Mutating a nanobody against a Geminicoccus Rossmann fold protein

The target is a TIGR00730 family Rossmann fold protein from Geminicoccus.

Target sequence: MDATSSGRPLQVAVFCGSRPGRDPVHAALAKELGQAIGGRGWRLVYGGGHVGLMGIVAQAVLDGGGQVHGIITQHLVGREVAMPGLQKLDVVDTMFERKRLLIDGSDAYIVLPGGFGTVDELLDVLTLKQLDEHRKPIVLLDSTGRFWAPWLALARHLVDEGFAGPSALALAAEAADVEAALRLAEAAPGTAELA

Starting nanobody, numbered sequentially along the chain: EVQLVESGGGLVQAGGSLRLSCAASGSTISGGDGGWYRQAPGKQRVVVASIFGEDITLYSNSVKGRFTISRDNAKNTVYLQMNSLKPEDTAVYYCWLFLDDDSSYWGQGTQVTVSS

This is the structural model for those sequences.
Amino acid sequence: MDATSSGRPLQVAVFCGSRPGRDPVHAALAKELGQAIGGRGWRLVYGGGHVGLMGIVAQAVLDGGGQVHGIITQHLVGREVAMPGLQKLDVVDTMFERKRLLIDGSDAYIVLPGGFGTVDELLDVLTLKQLDEHRKPIVLLDSTGRFWAPWLALARHLVDEGFAGPSALALAAEAADVEAALRLAEAAPGTAELA
Amino acid sequence: EVQLVESGGGLVQAGGSLRLSCAASGSTISGGDGGWYRQAPGKQRVVVASIFGEDITLYSNSVKGRFTISRDNAKNTVYLQMNSLKPEDTAVYYCWLFLDDDSSYWGQGTQVTVSS
Repeated sequence: MDATSSGRPLQVAVFCGSRPGRDPVHAALAKELGQAIGGRGWRLVYGGGHVGLMGIVAQAVLDGGGQVHGIITQHLVGREVAMPGLQKLDVVDTMFERKRLLIDGSDAYIVLPGGFGTVDELLDVLTLKQLDEHRKPIVLLDSTGRFWAPWLALARHLVDEGFAGPSALALAAEAADVEAALRLAEAAPGTAELA
Repeated sequence: EVQLVESGGGLVQAGGSLRLSCAASGSTISGGDGGWYRQAPGKQRVVVASIFGEDITLYSNSVKGRFTISRDNAKNTVYLQMNSLKPEDTAVYYCWLFLDDDSSYWGQGTQVTVSS
């Protein structure tokens, strides 16, 4: 059983591409992650769409018997093809509210490869953690070993140029496989210990 | 203007086959996603099959092994090959496509009726 110490299932946000990416290993990783989340009885919290890696992760959780909570803006319902059959779907008015619910409603954040929207979500949770607004795990998951390297290089550059302290480089952990990512996601159970 | 044309539905005997088509104009399907939902009378829409990018496919359990989703980028079309049809496959089938303009488009729905 993968329930938290409080007895409720762990709420894991997955930030990932609305496209599957060029390399098919990203889609395979997303499917494996969803299967593992479902198999642990955890709840997926995600953007609510059926496109790209989002759809792959969500379907894999559902296929594994797990729970899925989607959060999507009204204008993206059509554009991202809101996923049917979720245990919960919140339709909100703004991207600001969508991101707030994704962030506040989750115990941990796993970030798969993706585009601008994925990096935007990553930066939100990194910044909030830097400012002590939460202490939840942030996990960069990539089985290729190369997808997050440019981001990490940019982060080091910001530190080298004096716009962030060196401790900022420790805000997120890297994982090369699903089991490592899930272990990191549950290592600080319920950041609930923060309040 | 992006237009999406569905075709291929109709009435078929149980055990028969149909091929649904979902053709786009005004934008390319290359690199994009597509899928089919269906809605039986009085029921909610449910996922049937999805194709992500060029070749990643997912199917609902009720259609695995009987239905095949595919794409033909030269014809800008996604197909759903439906074999071994059963009366419970009777529904309106809706295709969706996620195209290179980062938007999704929906077909108007295609009736499939499987008689016993």

All structures and outcomes here are computed predictions, unverified by measurement.

1. Does S104L, in the binder's CDR3, favour or disfavour binding? Prediction: It strongly disfavours binding. Ser104 rests against target Arg79 and hydrogen-bonds to its backbone, whereas the leucine variant has no reliable docked position. Leucine is larger and lacks a hydroxyl, so it probably both loses the bond and crowds the loop.

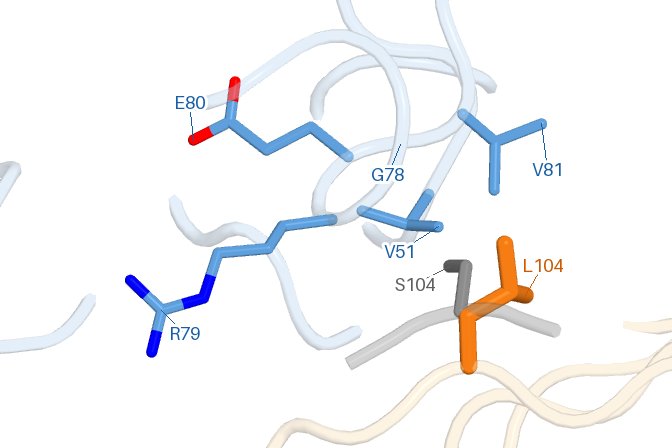
S104L beside target Gly78, Arg79 and Val81, with the old side chain gray, the new one orange and target residues blue. In every panel, a dashed line is a polar contact in that particular model; the text goes by what most predictions agree on, which may be fewer bonds.

2. Does F52S/D101Y, spanning CDR2 and CDR3, leave binding intact? Prediction: No, it severely impairs binding. Binder Phe52 lies against target His50, Val51, Gly52, Gly55 and Ile56, while Asp101 only grazes target Arg79. The variant cannot be placed with confidence. Losing the broad aromatic surface is the likelier cause, but this step does not separate the mutations.

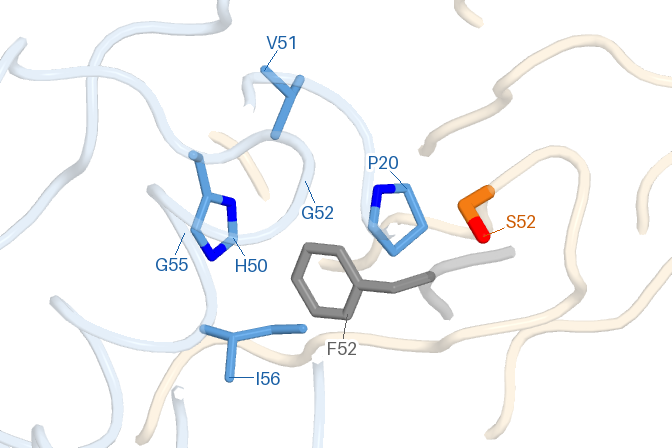
F52S among target His50, Val51, Gly52, Gly55 and Ile56.

3. What does S103H, in CDR3, do to affinity? Prediction: It leaves affinity about unchanged. Ser103 merely brushes target Arg79, and histidine finds no lasting contact, which suggests that this side chain contributes little. The starting design remains the running best.

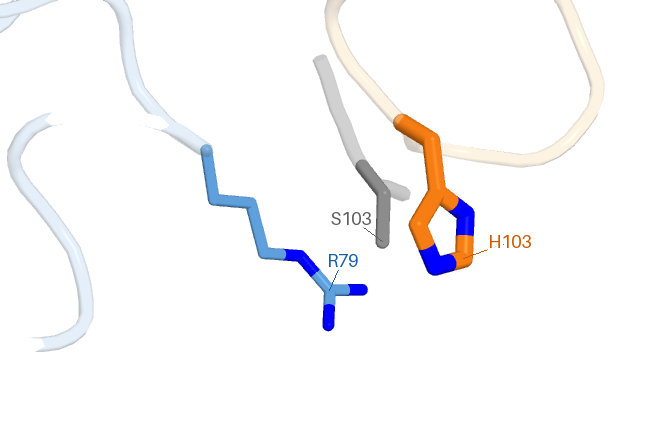
S103H near target Arg79.

4. Should we expect I56L/S103I, in CDR2 and CDR3, to boost binding? Prediction: No, expect little change. The binder's Ile56 touches Ala27 in a target helix, and leucine also reaches the target's own Ile56. Binder Ile103 makes no persistent contact. Exchanging similar aliphatic side chains at position 56 seems to add little, and neither mutation is kept.

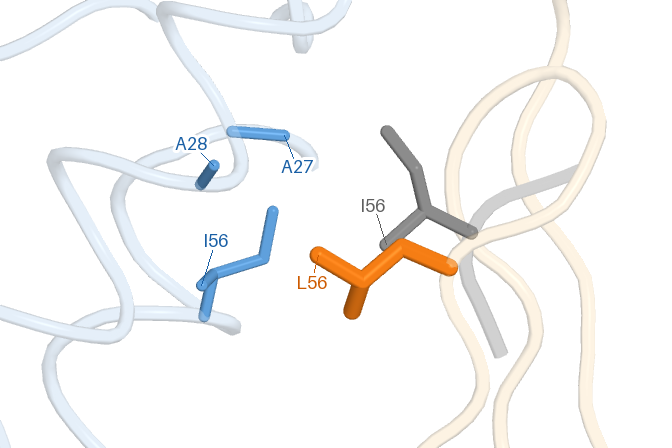
I56L beside target Ala27, Ala28 and Ile56.

5. Does F98Y, in CDR3, give better affinity than the running best has? Prediction: No, about equal affinity. Either ring rests on target Val51, and the added hydroxyl gains no hydrogen bond to the target. The binder keeps Phe98.

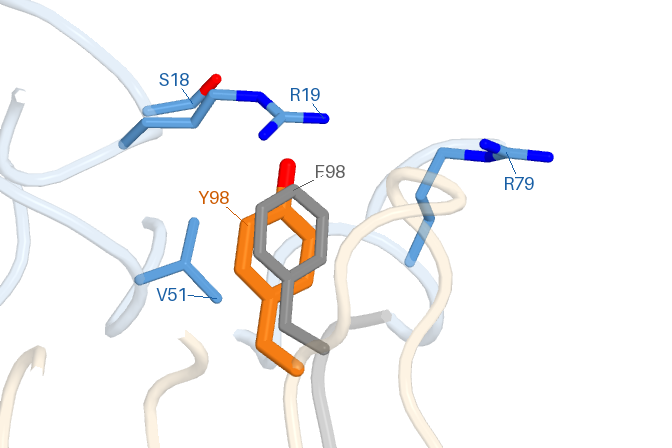
F98Y with target Ser18, Arg19, Val51 and Arg79.

6. True or false: L58M, in CDR2, changes binding very little? Prediction: False; binding improves greatly. Leu58 sits against the target's helical residues Lys31, Ile56 and Gln59. Methionine holds these contacts and extends to target Ala60. Its longer, unbranched, flexible side chain probably settles between the helices better than forked leucine does. This variant becomes the running best.

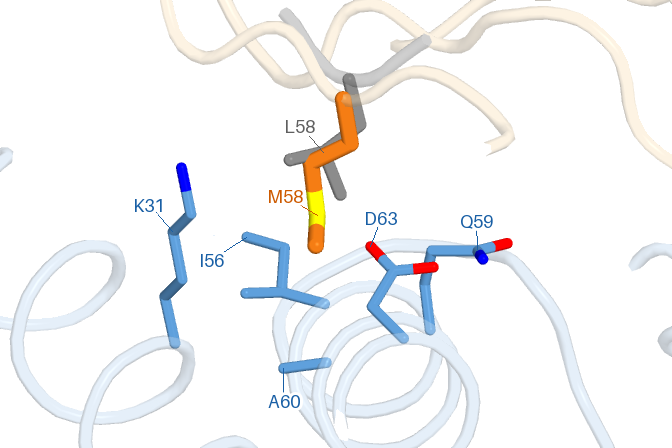
L58M among target Lys31, Ile56, Gln59 and Ala60.

7. Is W96D, in CDR3, favourable or unfavourable for binding? Prediction: Highly unfavourable. Trp96 covers target His50 and Val81, and with aspartate no dependable complex emerges. A small, charged side chain presumably cannot replace the indole surface and is costly to bury beside valine.

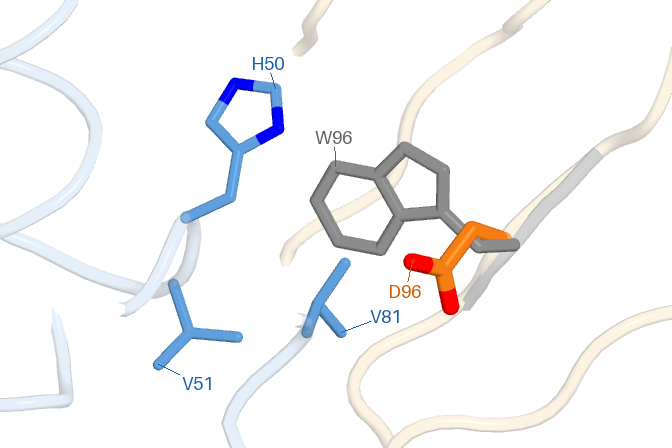
W96D, laid onto the earlier design's pose, near target His50, Val51 and Val81.

8. Does binding stay intact with G53Q/D102G, in CDR2 and CDR3? Prediction: No, it suffers badly. Gly53 only skims target Pro20, but Asp102 forms a salt bridge with target Arg19 and, through its backbone, a hydrogen bond to target Arg79. The variant's placement is uncertain. Glycine at 102 removes the charge and may loosen CDR3, though the added bulk of Gln53 could also hurt.

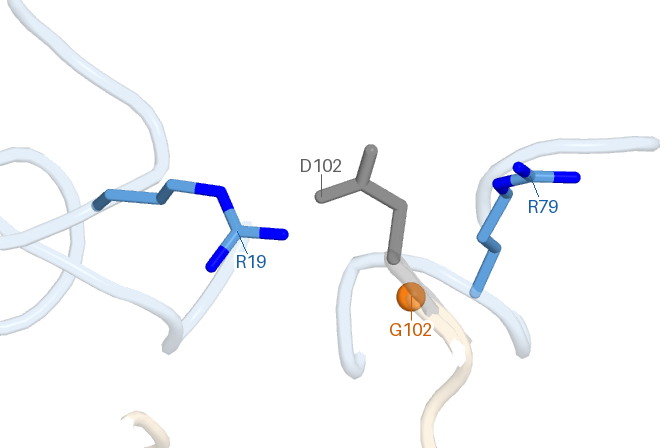
D102G, laid onto the earlier design's pose, near target Arg19 and Arg79.

9. What happens to affinity with F52L/D102T, in the same two loops? Prediction: It falls sharply. The binder gives up both the ring lying against target His50, Gly52, Gly55 and Ile56 and the charge paired with target Arg19, and no convincing binding arrangement remains. Either loss could be responsible.

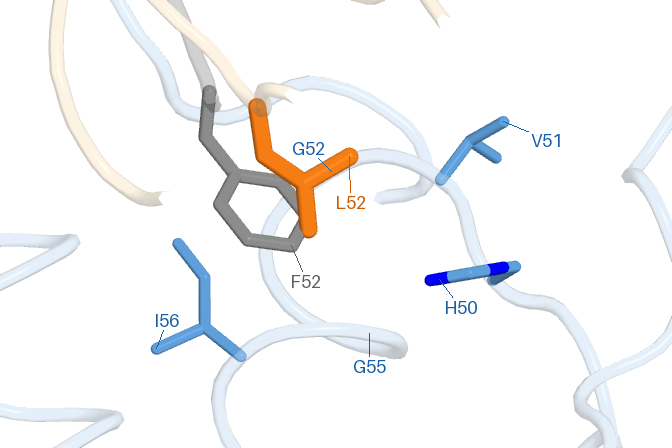
F52L beside target His50, Gly52, Gly55 and Ile56.

10. Is a boost in binding likely from Y59D/S104Y, in CDR2 and CDR3? Prediction: No, expect a steep decline. Tyr59 lightly touches target Asp63, while Ser104 hydrogen-bonds to the backbones of target Gly78 and Arg79. The variant does not dock reliably. As in step 1, a bulky replacement for serine may not fit, and the binder's new Asp59 may also repel target Asp63.

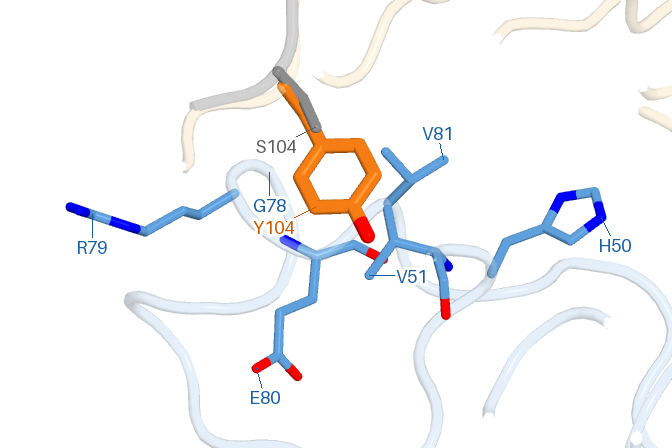
S104Y, laid onto the earlier design's pose, near target Gly78, Arg79 and Val81.

11. With Met58 now in the binder, does F98Y give better affinity than the running best has? Prediction: No, affinity is again about equal. Tyrosine meets target Val51 just as phenylalanine does, so the hydroxyl appears merely tolerated. The mutation is not kept at this step.

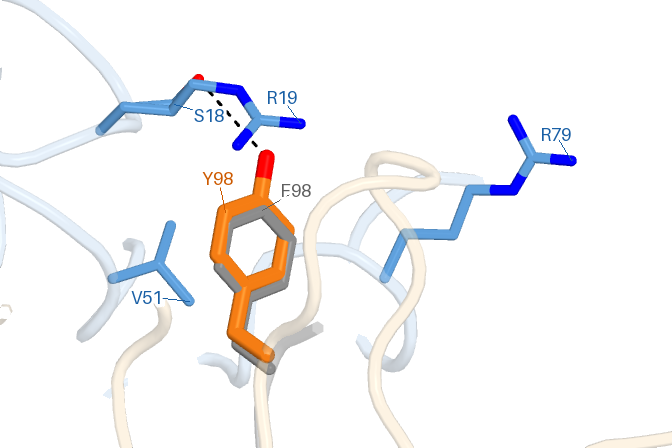
F98Y near target Arg19 and Val51.

12. True or false: F52L alone, in CDR2, changes binding very little? Prediction: False; binding deteriorates greatly. Leu52 retains target Ile56 but loses target His50, Gly52 and Gly55. Binder Met58 also comes away from target Lys31, Ile56 and Ala60. A new hydrogen bond from framework Tyr37 to the backbone of target Ala82, and contact between the two chains' Ile56 residues, do not compensate. Glycines leave their backbone exposed, and a flat ring lying across them probably helps to seat the rest of CDR2.

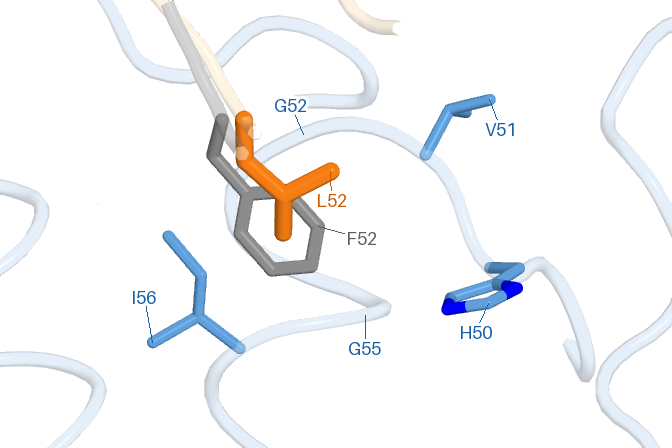
F52L with target His50, Val51, Gly52, Gly55 and Ile56.

13. Does I56F/F98Y, in CDR2 and CDR3, favour or disfavour binding? Prediction: It favours binding. Where isoleucine reaches only target Ala27, Phe56 spreads over target Ala27, Ala28, Lys31 and Ile56. Tyr98 stays on target Val51, and framework Asn61 gains a hydrogen bond to the backbone of target Asp63. Since F98Y alone is neutral in step 11, the gain probably comes from Phe56 covering more helical surface, although the mutations may cooperate. Both are carried into the new running best.

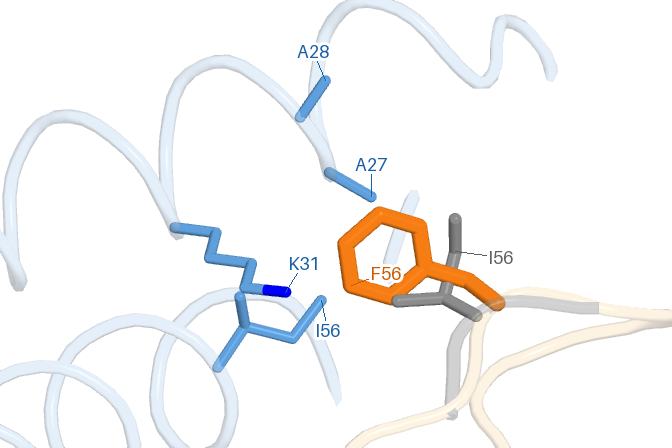
I56F among target Ala27, Ala28, Lys31 and Ile56.

14. Does F52L/L99R, in CDR2 and CDR3, leave binding intact? Prediction: No, it greatly weakens binding. Leu52 keeps target Gly55 and Ile56 but loses Pro20, His50 and Gly52. Binder Phe56 leaves target Ala27 and Ala28, and Met58 trades target Lys31 for His50, hinting that CDR2 shifts. Binder position 99 hardly meets target Arg19 with either side chain, so F52L, harmful alone in step 12, is the likelier cause.

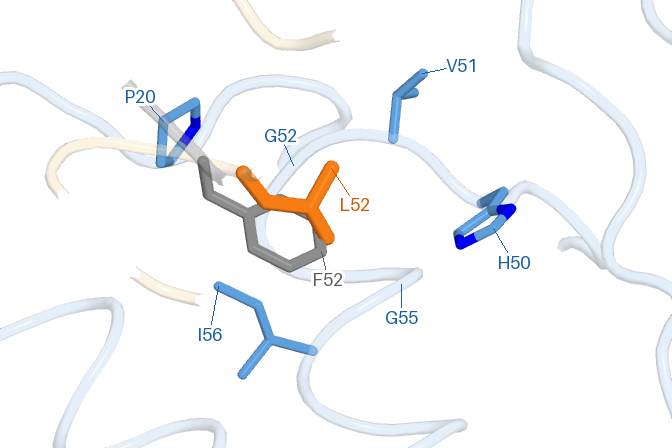
F52L near target Pro20, His50, Gly52, Gly55 and Ile56.

15. What does Y98L, in CDR3, do to affinity? Prediction: It lowers affinity. Tyr98 rests on target Val51, which leucine scarcely reaches, and the backbone of binder Asp100 loses its hydrogen bond to target Arg19. Given that phenylalanine and tyrosine perform alike, the ring seems to be what matters, perhaps also by bracing CDR3.

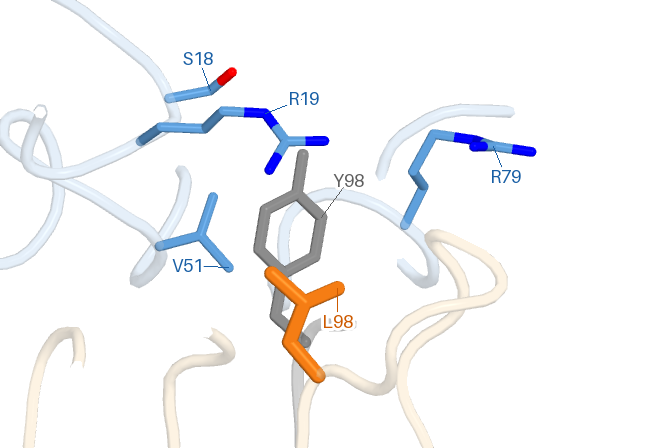
Y98L beside target Ser18, Arg19, Val51 and Arg79.

16. Should we expect F52L/Y98F, in CDR2 and CDR3, to boost binding? Prediction: No, expect a large decline. Leu52 again loses target Pro20, His50 and Gly52, and binder Phe56 lifts off target Ala27 and Ala28. Phe98 keeps target Val51 and adds target Arg19, which also hydrogen-bonds to the backbone of binder Leu99. Such gains apparently cannot make up for the missing ring at position 52, and the running best stands.

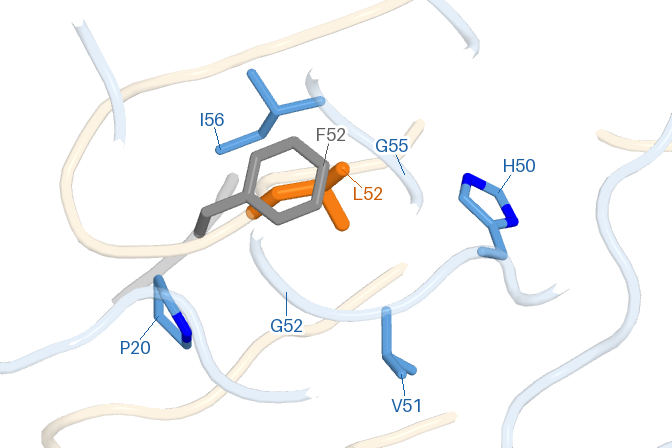
F52L among target Pro20, His50, Val51, Gly52, Gly55 and Ile56.

The best design overall comes from step 13. It carries I56F/L58M/F98Y and is predicted to bind far better than the starting nanobody, with a confidently modelled interface.

Final sequence: EVQLVESGGGLVQAGGSLRLSCAASGSTISGGDGGWYRQAPGKQRVVVASIFGEDFTMYSNSVKGRFTISRDNAKNTVYLQMNSLKPEDTAVYYCWLYLDDDSSYWGQGTQVTVSS

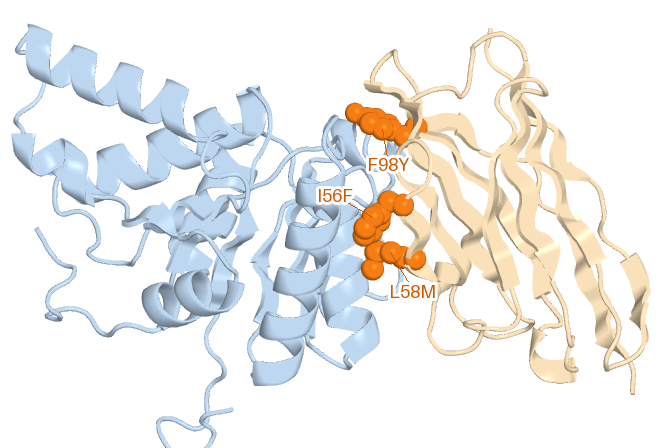
The final complex, with the target pale blue, the binder pale orange and the I56F/L58M/F98Y side chains as orange spheres.

What, then, does this target want from a binder? In CDR2, the predictions favour nonpolar side chains of particular shapes: flat Phe52 across target His50, Gly52 and Gly55, broad Phe56 over target Ala27 and Ala28, and flexible Met58 reaching target Ala60. In CDR3, they favour Trp96 against target His50 and Val81, an aromatic ring at 98 on target Val51, and small, polar Ser104 beside the target backbone. An acidic Asp102 facing target Arg19 also looks worth keeping, though it is never changed alone. Binder Asp33, Tyr37, Val47, Ser50 and Trp106 make further contacts, but their preferences are untested.

The predictions argue against leucine at binder position 52 or 98, aspartate at 96 and bulk at 104, while the changes tried at 103 offer no evident gain.